# Antibody Fv against a DUF6916 domain-containing protein (Alcanivoracaceae)

Target sequence: MSDLLTLAQAHAACGSTFVTRVRSTAGEVCVPLLLEQVTESPARSGYVQFALLFTAPAAQPLVQATFLLTHDTLGETPVFLVPVGQRGDLIEYEAVFSYPEPTEPAGT

Starting binder, VH and VL: VH: EVQLVESGGGLVKPGGSLKLSCAASGFTFSNYLMSWVRQSPEKRLEWVAEVDQFGNNKYYPDTLTGRFTISRDNAKNTLYLEMTSLRSEDTAMYYCASLGDLIGYWGQGTLVTVSA VL: DIVMTQSPSSLAVSVGEKVTMSCRSSQSLSFDNGKINLLAWFQQKPGQSPKMLIYWSSDRVSGVPDRFTGSGSGTDFTLTISSVQAEDLAVYYCKQGRRGYTFGGGTKLEIK

Predicted structure:
Amino acid sequence: MSDLLTLAQAHAACGSTFVTRVRSTAGEVCVPLLLEQVTESPARSGYVQFALLFTAPAAQPLVQATFLLTHDTLGETPVFLVPVGQRGDLIEYEAVFSYPEPTEPAGT
Amino acid sequence: EVQLVESGGGLVKPGGSLKLSCAASGFTFSNYLMSWVRQSPEKRLEWVAEVDQFGNNKYYPDTLTGRFTISRDNAKNTLYLEMTSLRSEDTAMYYCASLGDLIGYWGQGTLVTVSA
Amino acid sequence: DIVMTQSPSSLAVSVGEKVTMSCRSSQSLSFDNGKINLLAWFQQKPGQSPKMLIYWSSDRVSGVPDRFTGSGSGTDFTLTISSVQAEDLAVYYCKQGRRGYTFGGGTKLEIK
């Protein structure tokens, strides 16, 4: 298990929904985020780079910040979300990842 | 109290231009995506433009692309619609609105009449 | 483009009667596996601008009387007024927000 979302996990989760919780005047609200797209950058200098595009309801807009996203099979992962556009009642959010390539195989 | 007050409507000849304004108060204007919606004399509602909270991303229906330009000035709490190459079918009441909000703020409208 | 079709175009009822009106979209308005439907209902009284009544197909805006009920999912949606009041005289519009915005043609409610 990893706290950081891996590229493989992102591809597997594409088309599925993550959830974050935010406070509102009516208490805590769950905001669904649909993972629409995963875009890879070419590997460089031993780094993995990719971007995620999420959509979520505009009625509960998320400010630019790090949110703890929950997923049914992936558990919880912190994700820095940047609002980058809108499609009608949905706001588009981008999350960019850049981290060193793993030097060891996934757990045996 | 939320208020959206449109202005700048009037009578204009076909092919003319007009710039509408919407003064916003009673809420944090820069937190909201803002839209223009028009209502024809036949009472049909049509979305005509939207701009994000920063003024960067702008969206239009395909039928209006190239003729209408939405913009905003967050320092003045003001939304704008610049209309060019106006046609008689653009005759409508033009509303300033926040369509993606849970409350759906609407102004009272400004009338644009395009007539020879 | 998502086409929104409302029916009937008009109807007339007496105070206290139940009213049901329909809104259909040409494509699904579902988000989050159907948990949210990006459909809103607006009321426009004579001489006024539109006012939102219902968002996400079934959630009432604060201050909207509970006689107004939104229901449906996917492509088929209904607004119900359980006991019509005189002040409900208006045109009712649905709006999709799944891809841009499209409004239906409206349903005019008259009071006999």

H: marks the binder's heavy chain and L: its light chain; residues without a prefix belong to the target. Numbering is sequential along each chain shown, not an antibody scheme. All structures and binding effects here were computed, not measured.

The site is mostly strand, with two loops. One part is greasy: Pro32, Leu34, Thr55, Pro57 and Leu90. In the starting model, L:Phe31 packed there and L:Trp56 sat on Pro57. The other part is more polar, running from Gln86 through Asp89. There H:Glu50 and H:Tyr59 hydrogen-bonded around Gln86, L:Lys95 formed a salt bridge with Asp89, and L:Tyr101 bonded to Gln86 and the backbone of Gly88. Ala59 met H:Leu102 and the backbone of H:Gly100. Each round below edited the best design so far.

## 1. L:F31A + L:W56Y

Both edits trimmed light-chain aromatics. L:Phe31, in CDR-L1, packed on Pro32, Leu34, Thr55, Pro57 and Leu90; L:Trp56, in CDR-L2, packed on Pro57.

The pair appeared strongly detrimental to predicted binding, and the starting design stayed in place. The variant's model was too uncertain to show what Ala31 or Tyr56 touched. A likely reason is lost greasy surface, since alanine is far smaller than phenylalanine, but the round could not separate the two edits.

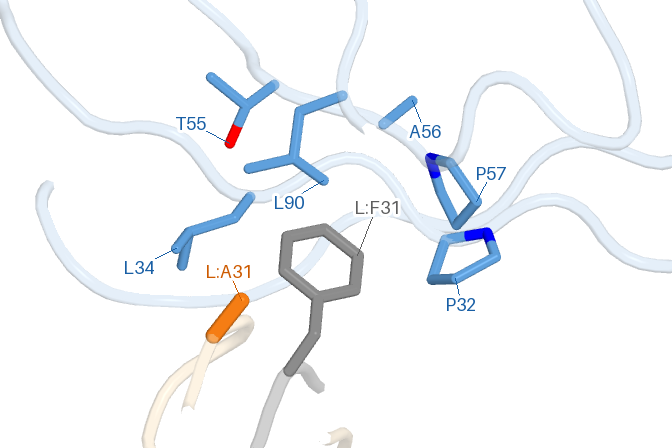
Close-up of L:F31A, old side chain gray and new one orange, with target residues Pro32, Leu34, Thr55, Ala56, Pro57 and Leu90 in blue. These views use one predicted model apiece and draw its polar contacts as dashes; the text counts only contacts that most of the models share.

## 2. L:D32N + L:R98K

L:Asp32, in CDR-L1, hydrogen-bonded to Thr17 and packed against it. L:Arg98, in CDR-L3, only grazed Arg87 and Leu90. Asparagine removed a negative charge; lysine kept a positive one.

Predicted target affinity versus the best design so far was lower, so neither edit was kept. No trustworthy placement emerged for the new side chains. The old contacts alone do not explain the drop, or say which edit caused it.

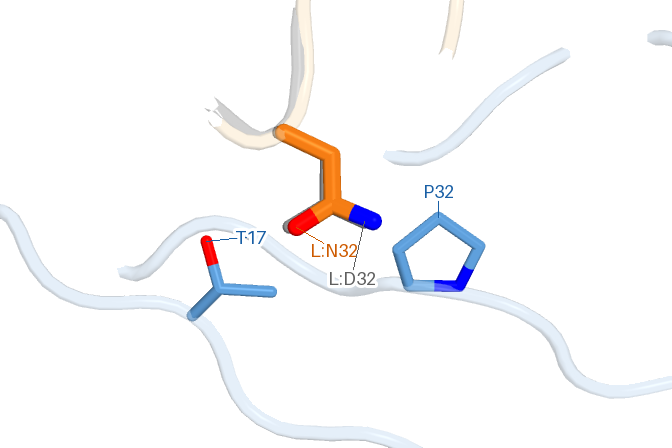
Close-up of L:D32N with target residues Thr17 and Pro32.

## 3. H:L102Y + L:G97Y

H:Leu102, in CDR-H3, packed on Ala59. L:Gly97, in CDR-L3, had no side chain to offer, but its backbone hydrogen-bonded with the backbone of Asp89. Tyrosine went into both positions.

Effect of the pair: predicted to be very unfavorable for binding. The best design so far was unchanged. The new contacts could not be read with any confidence. Two bulky rings replacing a smaller side chain and a bare glycine may have been too much to fit, though the blame cannot be divided.

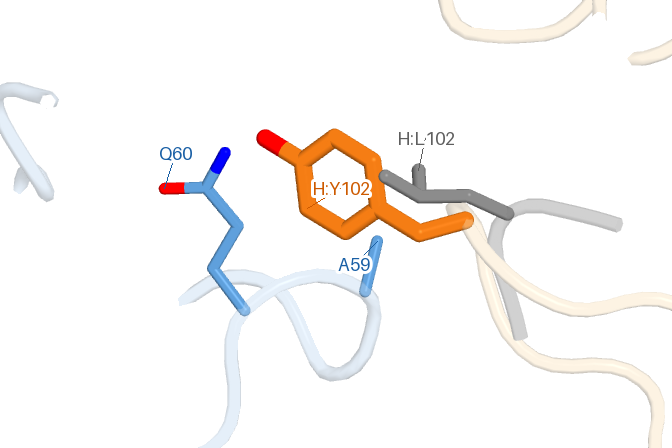
Close-up of H:L102Y, the variant laid onto the earlier design's pose, with target residues Ala59 and Gln60.

## 4. H:L33E + L:G97Y

H:Leu33, in CDR-H1, packed on Gln86 and Ile91. Here it became glutamate, while L:Gly97, with its backbone bond to Asp89, again became tyrosine.

This combination appeared strongly detrimental to binding in the predictions, and it was dropped. Its modelled pose was not reliable enough to assign contacts. A charged glutamate probably suits the greasy side of Ile91 poorly, but L:G97Y was present too, so the cause stayed open.

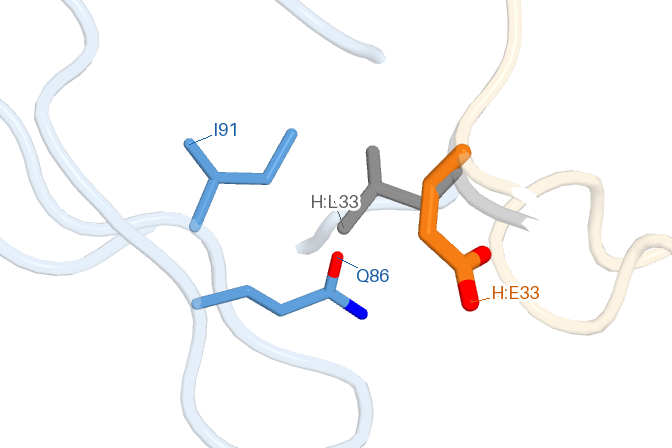
Close-up of H:L33E, the variant laid onto the earlier design's pose, with target residues Gln86 and Ile91.

## 5. L:F31I

This edit stood alone. L:Phe31 still packed across Pro32, Leu34, Thr55, Pro57 and Leu90, and isoleucine kept the position greasy while removing the aromatic ring.

Predicted target affinity versus the best design so far was much lower, so phenylalanine stayed. What Ile31 touched could not be established. Greasiness alone was apparently not enough; the broad, flat ring seems to matter.

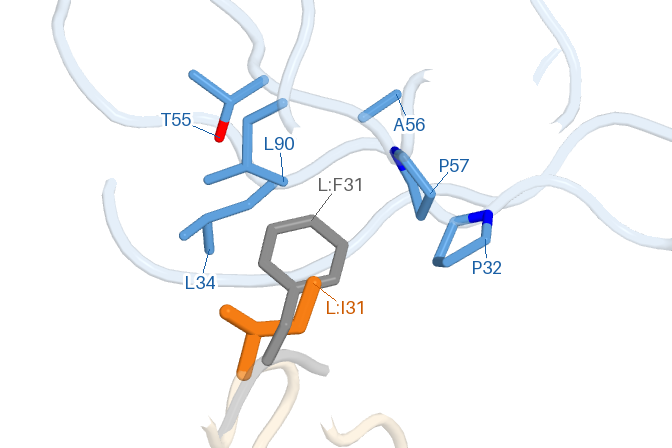
Close-up of L:F31I with target residues Pro32, Leu34, Thr55, Ala56, Pro57 and Leu90.

## 6. L:G97P

L:Gly97 was edited by itself, to proline. The glycine's contact was the backbone-to-backbone hydrogen bond with Asp89.

Effect of L:G97P: very unfavorable for binding, as predicted. The edit was not carried forward. The model gave no dependable view of Pro97. Proline's ring restricts the backbone, which may have disturbed the stretch that meets Asp89.

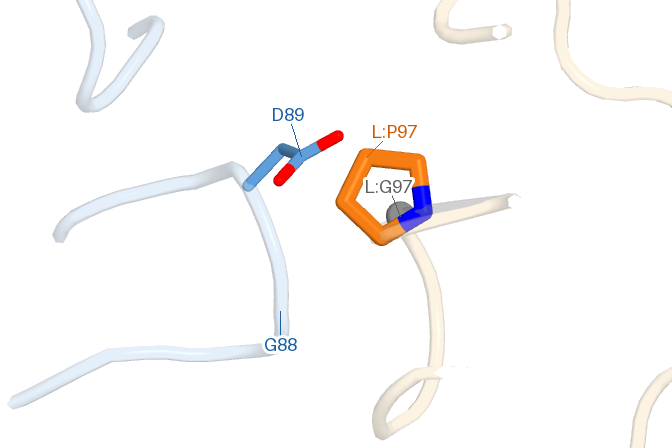
Close-up of L:G97P, the variant laid onto the earlier design's pose, with target residues Gly88 and Asp89.

## 7. H:F54L + L:F31L

H:Phe54, in CDR-H2, lay at the edge of the interface, just brushing Pro83. L:Phe31 filled the greasy patch from Pro32 to Leu90. Both became leucine.

The pair appeared strongly detrimental to predicted binding, and the best design so far remained as it was. Neither leucine could be placed with confidence. The loss fits the need for an aromatic ring at L:31, although H:F54L may have contributed.

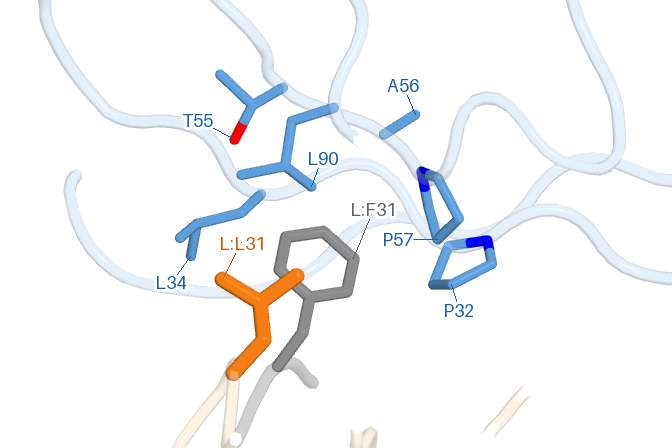
Close-up of L:F31L with target residues Pro32, Leu34, Thr55, Ala56, Pro57 and Leu90.

## 8. H:N31D + H:D101S

H:Asn31, in CDR-H1, and H:Asp101, in CDR-H3, had no steady contact with the target. The first edit added a negative charge and the second removed one.

Predicted target affinity versus the best design so far was higher, and both edits were carried forward. In the new model, H:Asp31 came close to Pro61 and H:Ser101 to Ala59, each only lightly. Such thin contacts do not explain the gain, and the two edits were not tested apart.

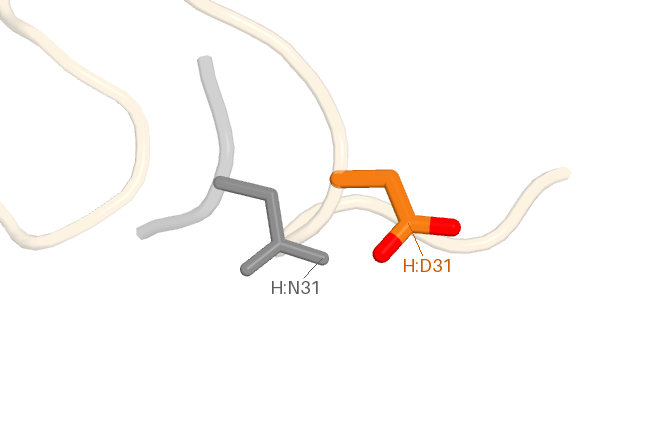
Close-up of H:N31D, with no target residue close enough to be drawn.

## 9. H:Y59T + H:L99H

H:Tyr59, in CDR-H2, packed on Gly85 and Gln86, and its side chain hydrogen-bonded to the backbone of Gln86. H:Leu99, in CDR-H3, made slight contact with Asp89.

Effect of the pair: unfavorable for binding, by prediction. Tyrosine and leucine were retained. H:Thr59 still packed on Gln86, but the hydrogen bond and the Gly85 contact were gone; H:His99 lightly met Gln86 and Asp89. Threonine's shorter reach is a plausible cause, with the histidine's share unknown.

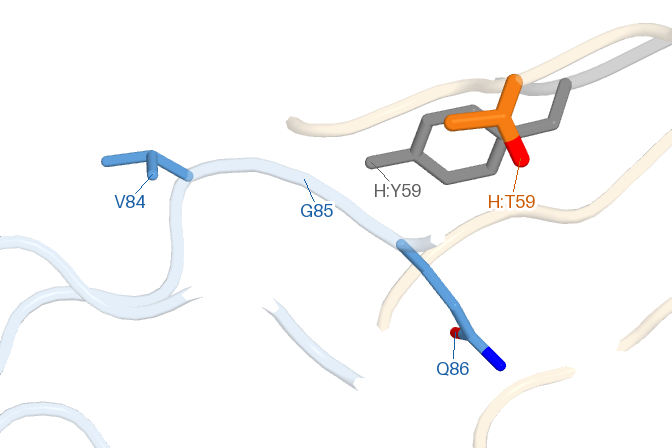
Close-up of H:Y59T with target residues Val84, Gly85 and Gln86.

## 10. H:L33T + L:Y101L

H:Leu33 now packed on Pro61, Gln86 and Ile91. L:Tyr101, in CDR-L3, hydrogen-bonded to Gln86 and to the backbone of Gly88, and packed on Gly88.

H:L33T + L:Y101L appeared strongly detrimental to binding in the predictions, and was set aside. The modelled interface was too unsure to list replacement contacts. Each edit gave up something useful: threonine is smaller and more polar than leucine, and leucine lacks the hydroxyl of tyrosine. Which loss weighed more is unknown.

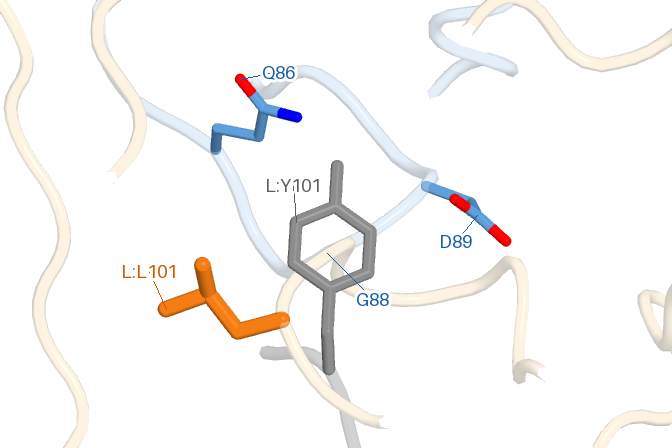
Close-up of L:Y101L, the variant laid onto the earlier design's pose, with target residues Gln86, Gly88 and Asp89.

## 11. H:F54Y + H:G100S

H:Phe54 had slight contact with Val63 and Pro83. H:Gly100, in CDR-H3, made a backbone-to-backbone hydrogen bond with Ala59. Both edits added a hydroxyl, and serine also gave position 100 a side chain.

Predicted target affinity versus the best design so far was higher, so this pair joined the design. H:Tyr54 now lightly met Val63 and Gln64. H:Ser100 lay near Ala58, Ala59, Gln86, Gly88 and Asp89, though its earlier backbone bond was no longer seen. A small polar side chain may suit that mixed surface, but the gain belongs to the pair.

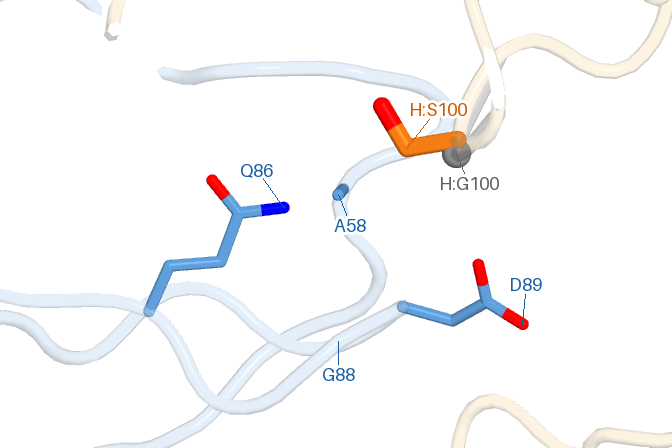
Close-up of H:G100S with target residues Ala58, Gln86, Gly88 and Asp89.

## 12. H:L33F + L:D32I

H:Leu33 packed on Pro61, Gln86 and Ile91, and L:Asp32 hydrogen-bonded to Thr17. Phenylalanine kept the first position greasy; isoleucine made the second one so.

Effect of the pair: roughly neutral for predicted binding. It was not adopted. H:Phe33 packed on Gln86 only, while L:Ile32 packed on Thr17 and Pro32, and the unchanged L:Phe31 also reached Ala56. Gained packing may have offset the lost hydrogen bond.

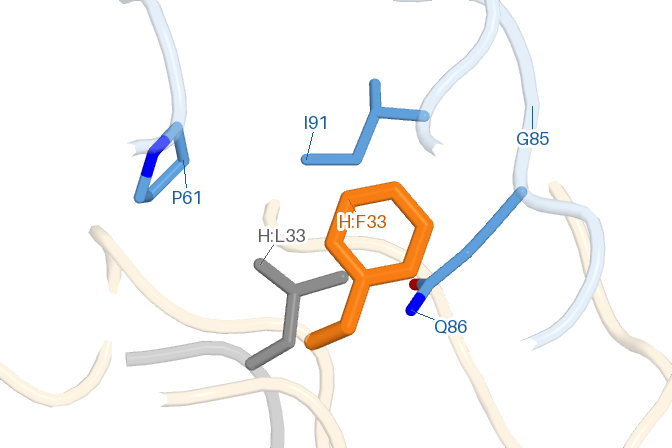
Close-up of H:L33F with target residues Pro61, Gly85, Gln86 and Ile91.

## 13. H:Y59Q + L:L38K

H:Tyr59 still packed on Gly85 and Gln86 and bonded to the backbone of Gln86. L:Leu38, in CDR-L1, packed on Asp89 and Leu90. Glutamine and lysine replaced them.

The pair appeared strongly detrimental to predicted binding, and the best design so far did not change. No clear contacts could be assigned to the newcomers. Lysine's charge is a poor match for Leu90, and glutamine lacks tyrosine's ring; either could have contributed.

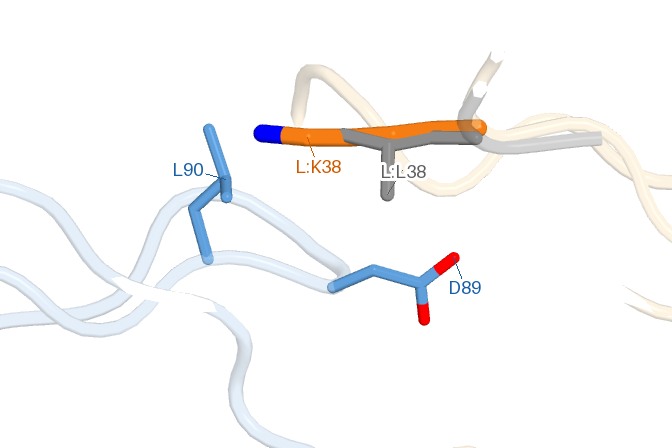
Close-up of L:L38K, the variant laid onto the earlier design's pose, with target residues Asp89 and Leu90.

## 14. L:G97R

L:Gly97 was edited alone once more, this time to arginine, long and positively charged. The glycine still held its backbone hydrogen bond with Asp89.

Predicted target affinity versus the best design so far was much lower, and glycine was kept. The model left Arg97's surroundings unresolved. Arginine's charge might have been expected to suit Asp89, so its bulk is the likelier problem.

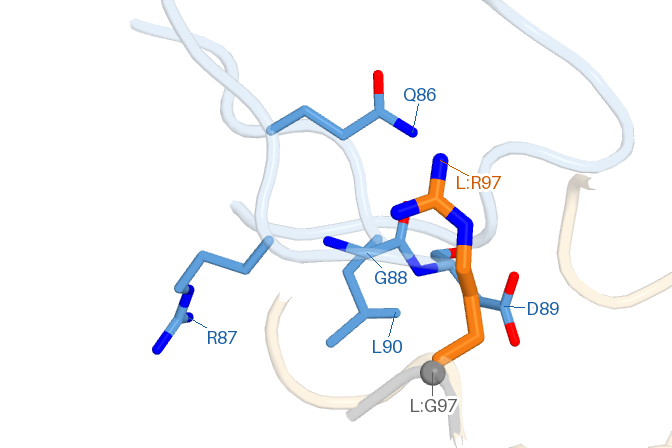
Close-up of L:G97R, the variant laid onto the earlier design's pose, with target residues Gln86, Arg87, Gly88, Asp89 and Leu90.

## 15. L:F31S

L:Phe31, packed on Leu34, Thr55, Pro57 and Leu90, was changed on its own to serine, which is small and polar.

Effect of L:F31S: very unfavorable for binding, according to the predictions. The phenylalanine stayed. Nothing firm could be said about where Ser31 ended up. Serine can cover little of a greasy patch, which probably accounts for the loss.

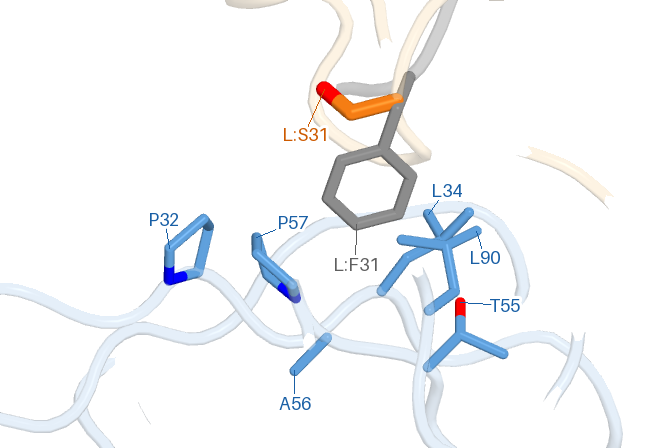
Close-up of L:F31S, the variant laid onto the earlier design's pose, with target residues Pro32, Leu34, Thr55, Ala56, Pro57 and Leu90.

## 16. H:G55R

H:Gly55, in CDR-H2, had no steady contact with the target. Arginine gave it a long, positively charged side chain.

The edit appeared strongly beneficial to predicted binding, and became part of the best design so far. H:Arg55 packed on Val84. Around it, H:Asp52 packed on Gly85, H:Leu33 exchanged Ile91 for Gly88, and H:Glu50 exchanged its bond to Gln86 for one to the backbone of Gly88. H:Tyr59 lost its packing on Gly85. The long side chain probably helped by reaching a surface that glycine could not.

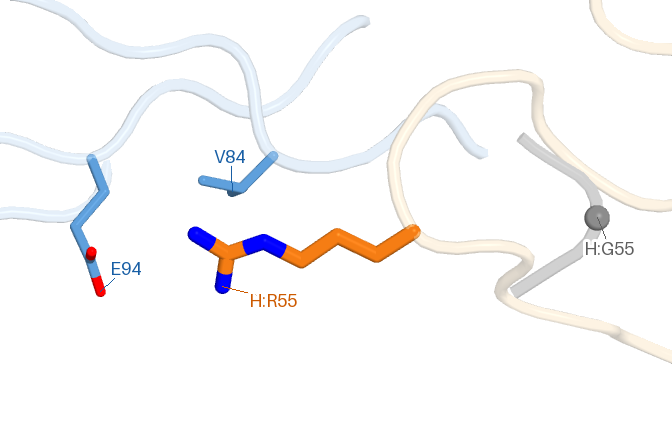
Close-up of H:G55R, the old binder laid onto the new pose, with target residues Val84 and Glu94.

## 17. L:G97M

L:Gly97, still joined to Asp89 through its backbone, became methionine, which is flexible and uncharged.

Predicted target affinity versus the best design so far was much lower, so the edit was dropped. Met97 had no position that could be trusted. With no charge involved, side-chain bulk again looks like the simplest explanation.

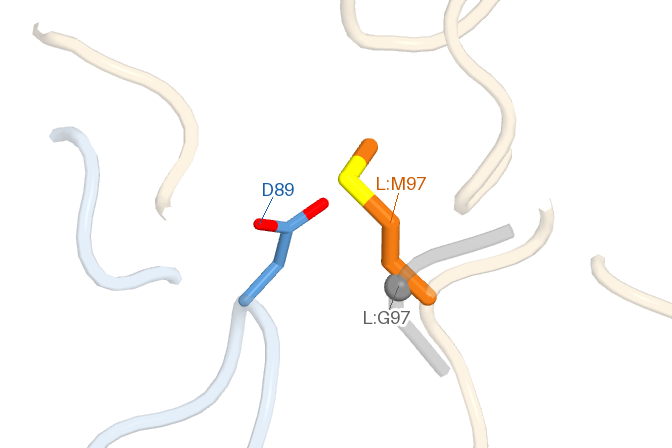
Close-up of L:G97M, the variant laid onto the earlier design's pose, with target residue Asp89.

## 18. H:Y54F + H:S101A

In the rearranged interface, H:Tyr54 packed on Pro83, Val84, Gly85, Gln86 and Ile91. H:Ser101 had no steady contact. Each edit removed a hydroxyl.

Effect of the pair: about neutral for binding, by prediction, and it was not adopted. H:Phe54 kept the same packing partners, and H:Ala101 still touched nothing steadily. The aromatic ring, more than its hydroxyl, seems to do the work at H:54.

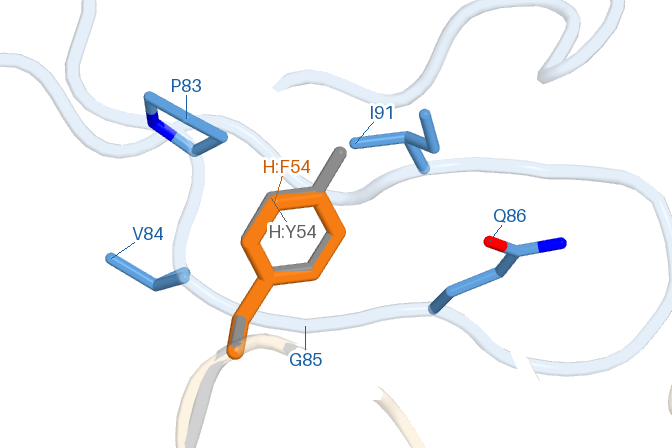
Close-up of H:Y54F with target residues Pro83, Val84, Gly85, Gln86 and Ile91.

## Final design

The best design overall was the one reached in round 16, carrying H:N31D, H:D101S, H:F54Y, H:G100S and H:G55R. Its binding was predicted to be far better than the starting design's.

Final binder, VH and VL: VH: EVQLVESGGGLVKPGGSLKLSCAASGFTFSDYLMSWVRQSPEKRLEWVAEVDQYRNNKYYPDTLTGRFTISRDNAKNTLYLEMTSLRSEDTAMYYCASLSSLIGYWGQGTLVTVSA VL: DIVMTQSPSSLAVSVGEKVTMSCRSSQSLSFDNGKINLLAWFQQKPGQSPKMLIYWSSDRVSGVPDRFTGSGSGTDFTLTISSVQAEDLAVYYCKQGRRGYTFGGGTKLEIK

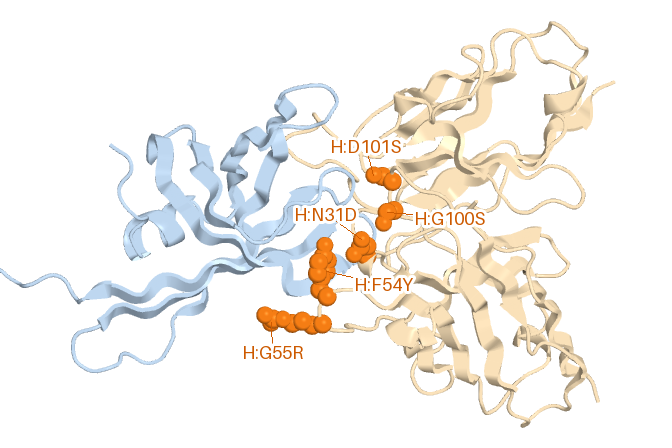
The whole final complex, target pale blue and binder pale orange, with the side chains that differ from the start as orange spheres.

## What this target wants from a binder

The predictions favor an aromatic anchor on the greasy patch of Pro32, Leu34, Thr55, Pro57 and Leu90. L:Phe31 fills it, and alanine, isoleucine, leucine and serine all fared much worse there, two of them tested alone. L:Trp56 adds packing on Pro57, but its own worth was never isolated.

Beside Asp89, they favor glycine at L:97. Proline, arginine and methionine each failed alone, and tyrosine failed in two pairs, so side chains there are best avoided. L:Lys95 supplies the opposite charge for Asp89. L:Tyr101 bonds to Asp89 and the backbone of Gly88, and replacing it looks risky, although it was changed only alongside H:Leu33.

Along Pro83 to Gln86, the predictions favor a long side chain at H:55, where arginine gave the clearest single gain, and an aromatic one at H:54. H:Ser100 hydrogen-bonds to Gln86 in the final model, but its benefit was not separated from that of H:F54Y. H:33 seems to want a greasy residue: phenylalanine was tolerated, while the pairs containing glutamate or threonine did badly. Tyrosine looks preferable at H:59, again on paired evidence only.

L:32 is less clear, since a pair with asparagine lost ground and one with isoleucine did not. The gain from H:N31D + H:D101S also remains unexplained by contacts, so it offers no firm rule.